Biochemist: The target is a Clostridium dephospho-CoA kinase/protein folding accessory domain-containing protein: MKTKQVEVLPYDKKWRIEFEKIKNIIVLSLADIIIDVEHVGSTSVEGLASNPVIDIDIVIPTYDCFNILLKKLKKLGYTYEENKSNKDMKIFKYVGNTNLMDHNLFICSRKSKELKRHLAFKAYLKENKDSLNKYNNIKLEAANLYPNNIETYIKLKSEYVKEIYKKLNLL

The starting design is a 63-residue minibinder: QSNFSREEIIYLIKSLKDYLSPEIIEANLEKAYNLPLPELKKAFKELRKIFLEAVIEKNKAEQ

Modelled complex:
């Protein structure tokens, strides 16, 4: 199985604008089903280097509406990543034809531990410059060591993410 | 949830410029500035249907 090339870019101020474009489509299309749309992951943190993919948590009241949401998301250009999904989070990848930056949707209930982790991690990095700089260095070093192994890159950066979750008592 | 304020409706109509004609955008902005809120919410619901159809068609047409 072939792994993909690692791409890590400096923070781009346009990532916020790209998120807002995606959010507006989601809200216009799905407001009757969803509670909230949150920009998460590295692209949501100013000054943080990232793979140029927008990560978005979509908060729903319960998973009872998931089948309806699934049908609507497919029409909007999303594919369900069932193998990467679990009880606490359903993952969709954008594969549509509208002019949108690459992005993932993470469908979460209000009670999702992953939602709490994502929001706390974002807030922590925004408030802790030394931790932000350390995460930048980990990503750059991992990308340099494993430029053609996206799986190993993701594993290494996720170790630091887990370390931060432990510090925040969110394991 | 879907309980949009007038300010939110105006913002969202402006965001539709990439999907809908300038004529449709202008007409709906005029409604957003001038209609009582209950009537505006009904008009906005119809606009959202038009928008959704445009997005779905765009994703089909470029396969």
């Amino acid at each position: 199985m072939k792994t993909k090339q690692v791409e890590v870019l400096p923070y781009d101020k346009k990532w916020r604008i790209e998120f807002e474009k995606i959010k507006n489509i989601i809200v216009l299309s799905l407001a009757d089903i969803i509670i909230d749309v949150e920009h998460v992951g590295s692209t949501s943190v100013e000054g943080l280097a990232s793979n140029p993919v927008i990560d978005i948590d979509i908060v729903i009241p319960t998973y009872d509406c998931f089948n309806i949401l699934l049908k609507k998301l497919k029409k909007l250009g999303y594919t369900y990543e069932e193998n990467k999904s679990n009880k606490d989070m359903k993952i969709f990848k954008y594969v549509g034809n509208t002019n949108l930056m690459d992005h993932n949707l993470f469908i979460c209930s209000r009670k999702s531990k992953e939602l709490k982790r994502h929001l706390a991690f974002k807030a922590y990095l925004k408030e802790n410059k030394d931790s932000l700089n350390k995460y930048n260095n980990i990503k750059l070093e991992a990308a340099n060591l494993y430029p053609n192994n996206i799986e190993t890159y993701i594993k290494l950066k996720s170790e630091y993410v887990k370390e931060i979750y432990k510090k925040l008592n969110l394991l | 949830q879907s309980n949009f304020s007038r300010e939110e409706i105006i913002y969202l109509i402006k965001s539709l410029k990439d999907y809908l004609s300038p004529e449709i955008i202008e007409a709906n902005l005029e409604k957003a500035y001038n209609l009582p809120l209950p009537e505006l919410k009904k008009a906005f619901k119809e606009l959202r249907k038009i928008f959704l159809e445009a997005v779905i068609e765009k994703n089909k047409a470029e396969q």

How does it sit?

Structural biologist: Every structure and binding outcome here is computed, not measured. The binder's first and third helices lie against the target's Asn24, Ile25 and Leu28. Its N-terminal loop reaches target Ala31, and the far end of its third helix meets target Leu76 and Asn97.

Biochemist: Call the running best the baseline. In round one, does S2I bind better or worse?

Structural biologist: The binder's Ser2 touches target Ala31 and hydrogen-bonds to Asp32. Predicted binding improves, so S2I joins the baseline. Isoleucine nestles against target Val27, Ala31, Ile34 and Ile35, with backbone hydrogen bonds to Ala31 and Ile34. Covering this nonpolar patch probably outweighs the lost bond.

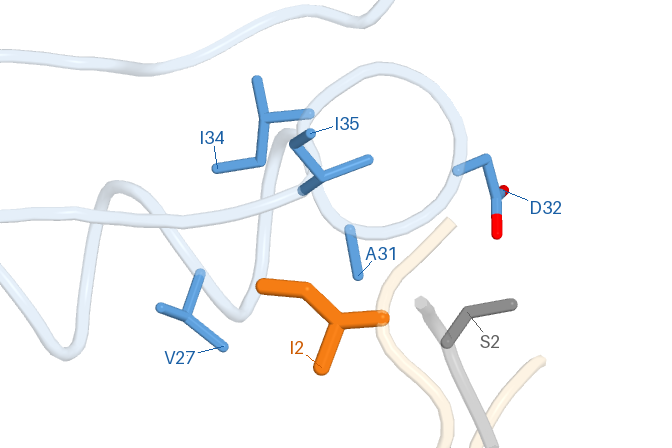
S2I, old side chain gray and new orange, with target Val27, Ala31, Ile34 and Ile35 in blue. Only one of the repeated predictions is pictured each time, with dashes for its possible hydrogen bonds; some don't hold up in repeat predictions, and the text doesn't count them.

Biochemist: Would S15L be worth keeping?

Structural biologist: Ser15, in the binder's first helix, rests against target Asn24. No, modelled binding declines. Leucine still meets Asn24, but binder Tyr11 stops packing there and binder Arg48 loses its hydrogen bond to target Leu28, though it regains packing. The extra bulk may unsettle the fit.

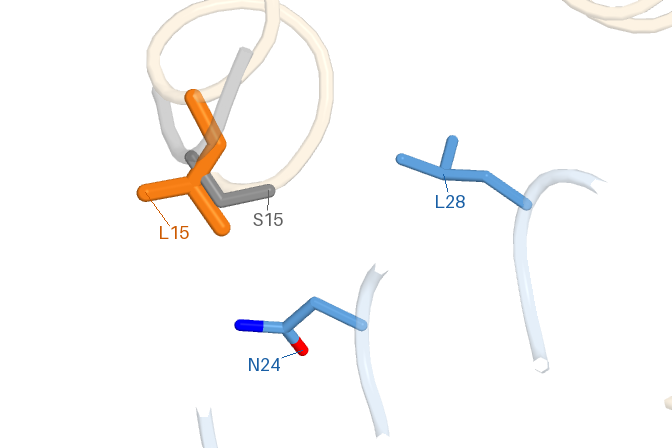
S15L beside target Asn24 and Leu28.

Biochemist: Do N59V and E62N together hurt binding?

Structural biologist: In the binder's third helix, Asn59 hydrogen-bonds to the backbone of target Leu76 and Asn97, while Glu62 grazes Asn97. The pair is predicted to help, and both carry forward. Val59 lies against target Leu76 and Gly77, and Asn62 bonds to Asn97's backbone. They may divide the nonpolar and polar work, but neither can be credited alone.

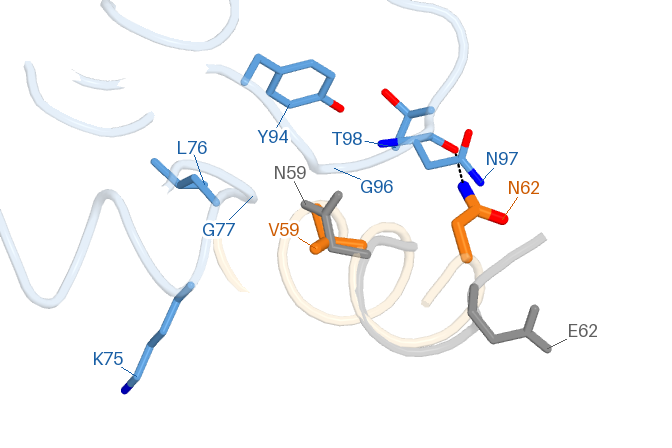
N59V and E62N with target Leu76, Gly77 and Asn97.

Biochemist: Say we introduce F44I. Gain, loss or no real change?

Structural biologist: Phe44, in the binder's third helix, contacts target Leu28. A large predicted loss. Isoleucine makes no lasting target contact, probably because it lacks the ring's reach.

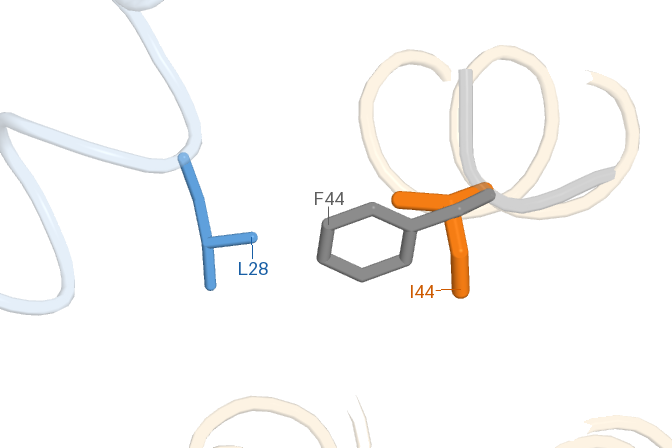
F44I near target Leu28.

Biochemist: Is Q1M better or worse than the baseline?

Structural biologist: The binder's Gln1 makes backbone hydrogen bonds with target Ala31, Asp32 and Ile34. Computed binding is about the same. Methionine keeps the Ala31 and Ile34 bonds and touches target Asp32, Ile33 and Pro61. The backbone seems to matter more than the side chain.

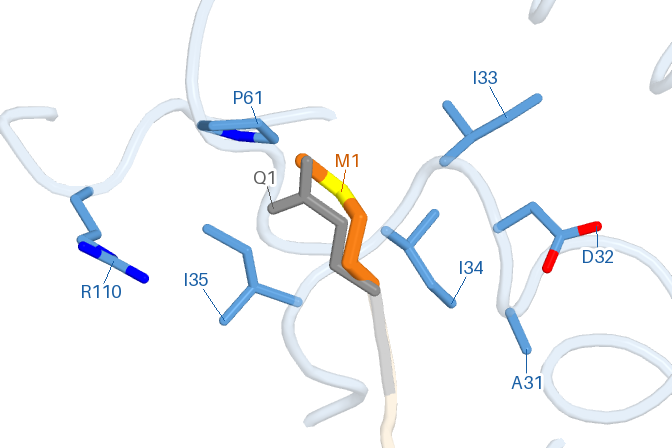
Q1M with target Ala31, Asp32, Ile33, Ile34 and Pro61.

Biochemist: Would I2G with V59L be worth adopting?

Structural biologist: Binder Ile2 covers the target patch around Ala31, and binder Val59 meets Leu76 and Gly77. No, predicted binding falls sharply. Glycine retains only a backbone bond to Ala31, while leucine adds target Gly96 and Thr98. I suspect the uncovered patch, though the substitutions aren't separated.

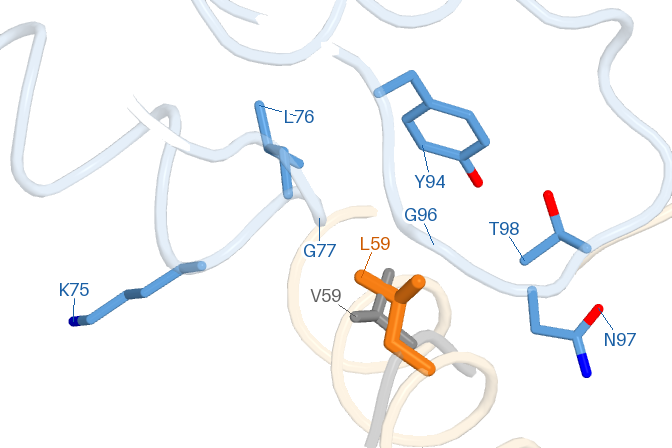
V59L with target Leu76, Gly77, Gly96 and Thr98.

Biochemist: Before I order L52I, does it hurt?

Structural biologist: Leu52, in the binder's third helix, leans on target Leu76. The change is essentially neutral in the predictions. Isoleucine touches target Ser29 instead, perhaps an even trade.

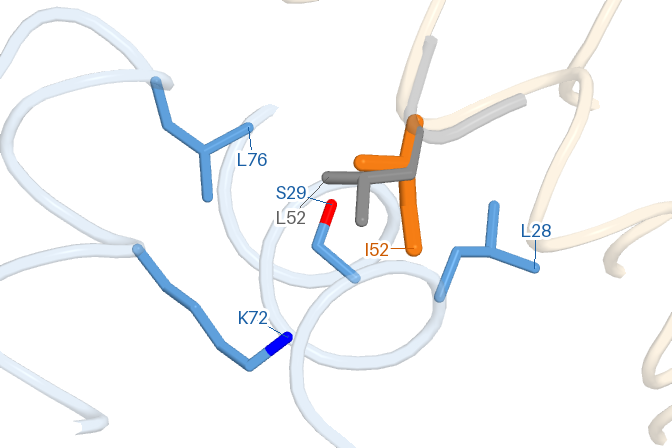
L52I with target Ser29 and Leu76.

Biochemist: And V59Y: gain, loss or neither?

Structural biologist: The binder's Val59 sits against target Leu76 and Gly77. A modelled loss. Tyrosine touches the same residues, so the contacts don't explain it; the ring may be too bulky.

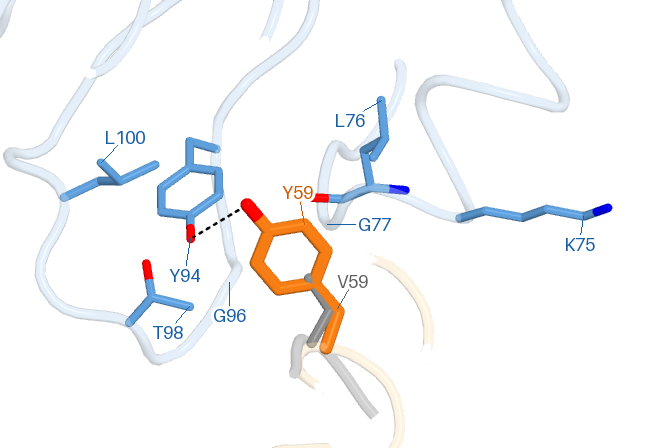
V59Y beside target Leu76 and Gly77.

Biochemist: Does Q1M plus K41R bind better or worse?

Structural biologist: Binder Gln1 bonds to the target backbone around Ala31, while Lys41, in the binder's third helix, has no stable target partner. Expected binding stays about level. Methionine only brushes target Ala31, Asp32, Ile34 and Ile35, and arginine finds no partner either.

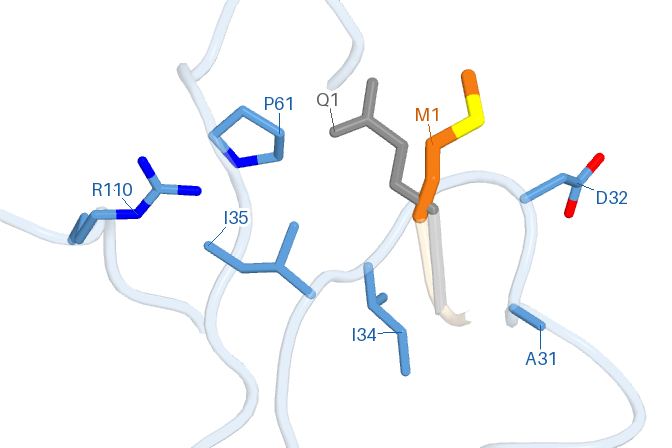
Q1M near target Ala31, Asp32, Ile34 and Ile35.

Biochemist: Is F51E a substitution to keep?

Structural biologist: Phe51, in the binder's third helix, covers target Ile25 and Leu28. No, predicted binding is far worse. The variant can't be placed with confidence, so its contacts are unknown. Burying a carboxylate against those nonpolar side chains would probably be costly.

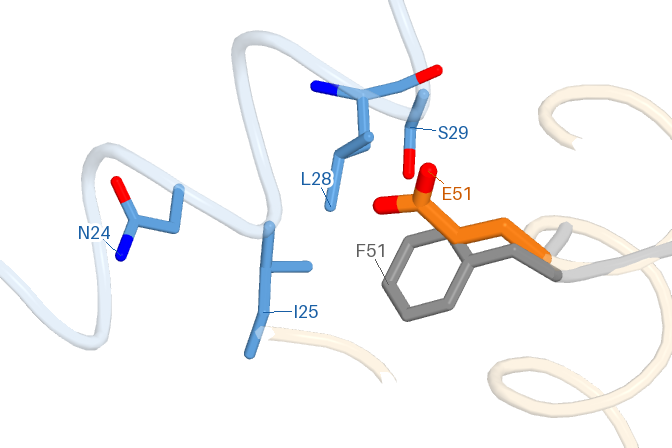
F51E laid onto the earlier design's pose, with target Ile25 and Leu28.

Biochemist: Does combining I2T and K49E do any harm?

Structural biologist: Binder Ile2 touches target Val27, Ala31, Ile34 and Ile35; Lys49, in the binder's third helix, makes no consistent contact. Yes, computed binding suffers. Threonine keeps only Ala31 and glutamate stays unengaged, although binder Asp18 gains a hydrogen bond to target Asn99. Lost packing is the likely cause, but the charge reversal could contribute.

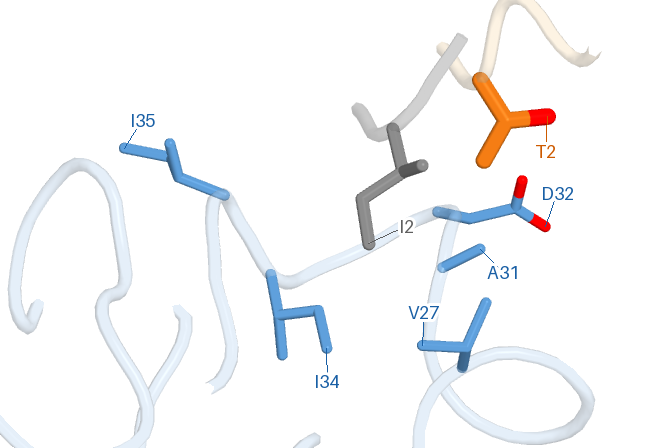
I2T with target Val27, Ala31, Ile34 and Ile35.

Biochemist: Suppose we make I56W. Which way does binding go?

Structural biologist: Ile56, in the binder's third helix, rests on target Lys75. The prediction is a loss. Tryptophan also meets Lys75, so its bulk buys no new partner, but the contacts leave the decline unexplained.

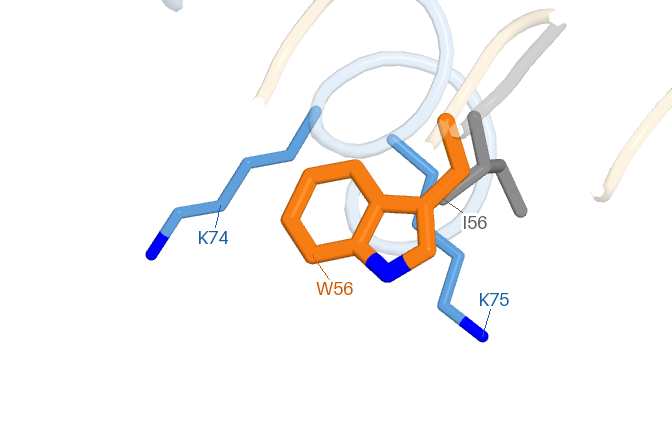
I56W beside target Lys74 and Lys75.

Biochemist: How does Q1M with V59I compare with the baseline?

Structural biologist: Binder Gln1 bonds to the target backbone around Ala31, and binder Val59 touches Leu76 and Gly77. Modelled binding is much the same. Those contacts persist, and methionine adds target Ile35 and Pro61. Isoleucine, beta-branched like valine, seems a comparable fit.

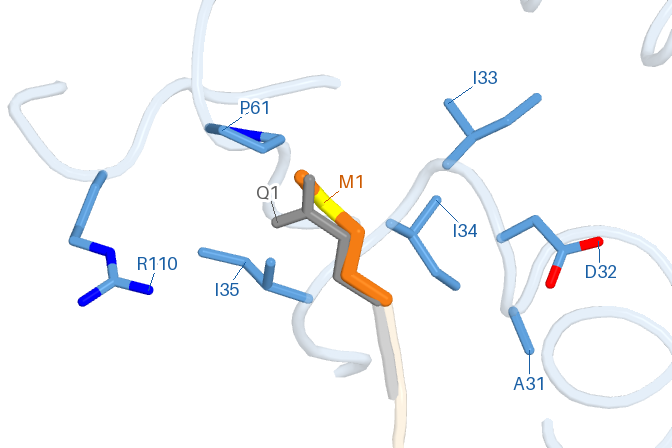
Q1M with target Ala31, Ile34, Ile35 and Pro61.

Biochemist: Would L16M and L52T be worth keeping together?

Structural biologist: Leu16, in the binder's first helix, touches target Leu28, and binder Leu52 touches Leu76. Yes, predicted binding improves, and both enter the baseline. Methionine stays on Leu28, threonine hydrogen-bonds to target Ser29, and binder Val55 gains contact with target Ile25. Pairing the two hydroxyls may help, but methionine's share is unresolved.

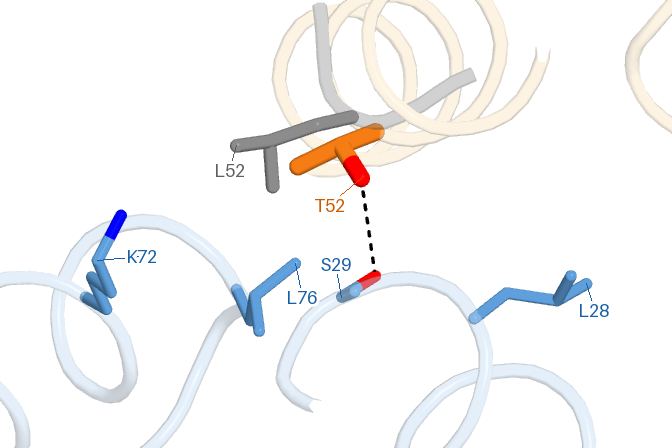
L52T with target Leu28, Ser29 and Leu76.

Biochemist: Would T52H hurt?

Structural biologist: The binder's Thr52 hydrogen-bonds to target Ser29. No, the computed effect is essentially neutral. Histidine also touches target Leu76 and preserves the Ser29 bond, which may be why it serves as well.

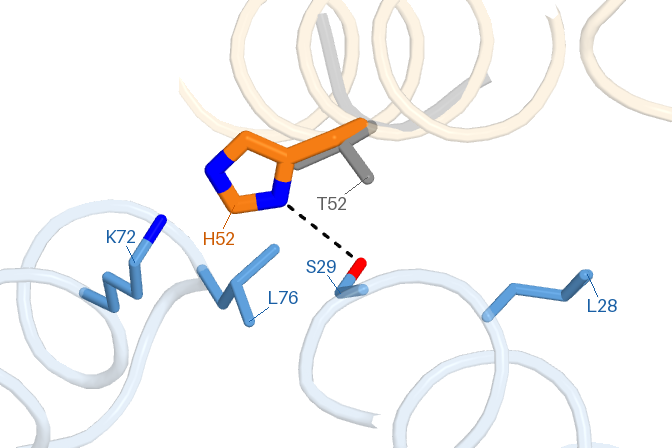
T52H near target Ser29 and Leu76.

Biochemist: Is R48W a gain, a loss or no real change?

Structural biologist: Arg48, in the binder's third helix, lies against target Leu28, hydrogen-bonds to its backbone and forms a salt bridge with Asp32. A heavy predicted loss. No reliable bound arrangement emerges, plausibly because tryptophan lacks arginine's charge and flexible reach.

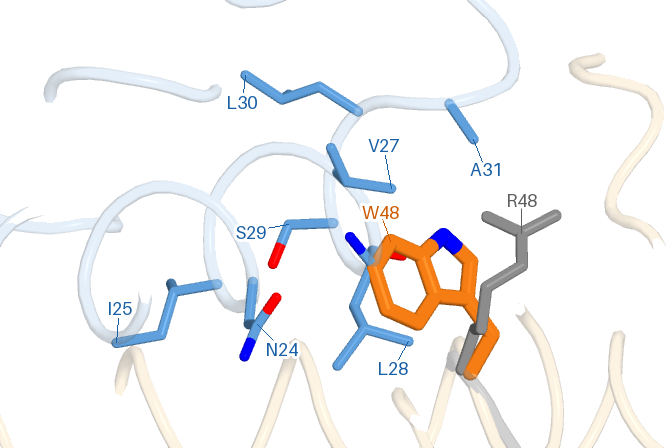
R48W laid onto the earlier design's pose, with target Val27, Leu28 and Ser29.

Biochemist: Is Q1M with N62K better or worse?

Structural biologist: Binder Gln1 now touches target Asp32 and bonds to Ile34's backbone; binder Asn62 bonds to target Asn97's backbone. Neither, as expected binding barely moves. Methionine keeps the Ile34 bond. Lysine loses the Asn97 bond but lies along target Asn97 and Thr98, which may compensate.

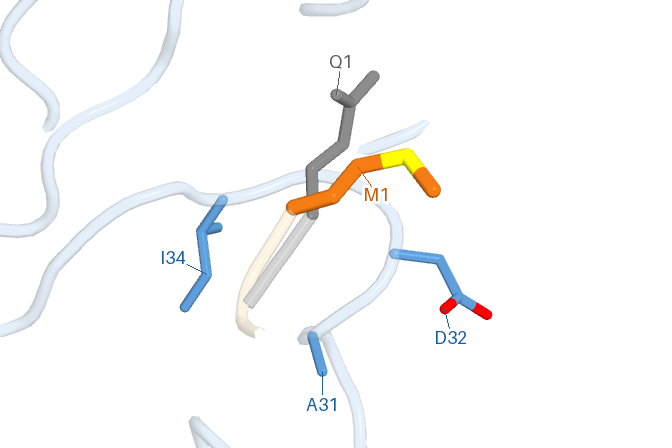
Q1M beside target Ala31, Asp32 and Ile34.

Biochemist: Which design ranks best overall?

Structural biologist: The one carrying S2I, L16M, L52T, N59V and E62N. Its interface is confidently modelled, and it is predicted to bind far better than the start: QINFSREEIIYLIKSMKDYLSPEIIEANLEKAYNLPLPELKKAFKELRKIFTEAVIEKVKANQ

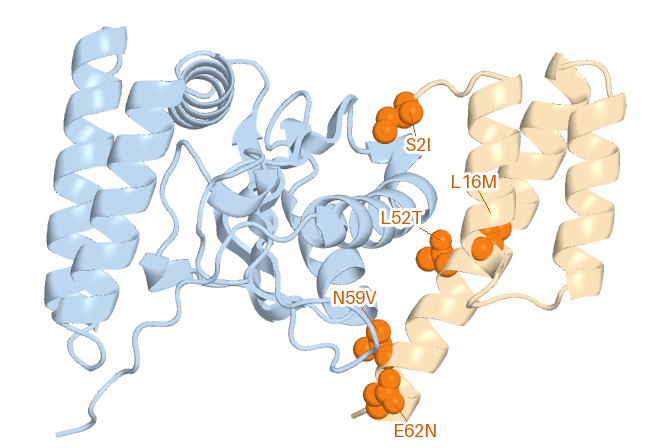
The whole final complex, target pale blue and binder pale orange, with side chains that differ from the start as orange spheres.

Biochemist: So what does this target want from a binder?

Structural biologist: The predictions favor nonpolar cover for target Ile25 and Leu28, with phenylalanines at binder positions 44 and 51, and binder Arg48 reaching target Asp32. They also favor isoleucine at binder position 2, over the patch around target Ala31.

Along the binder's third helix, they favor valine or isoleucine at 59 and, less certainly, threonine or histidine at 52 to bond with target Ser29. Binder Met16 and Asn62 are supported only as members of pairs, and positions 1, 41 and 62 appear to tolerate some change. The predictions argue against trading away either phenylalanine or the arginine, shrinking position 2, or adding bulk with leucine at 15, tryptophan at 56 or tyrosine at 59.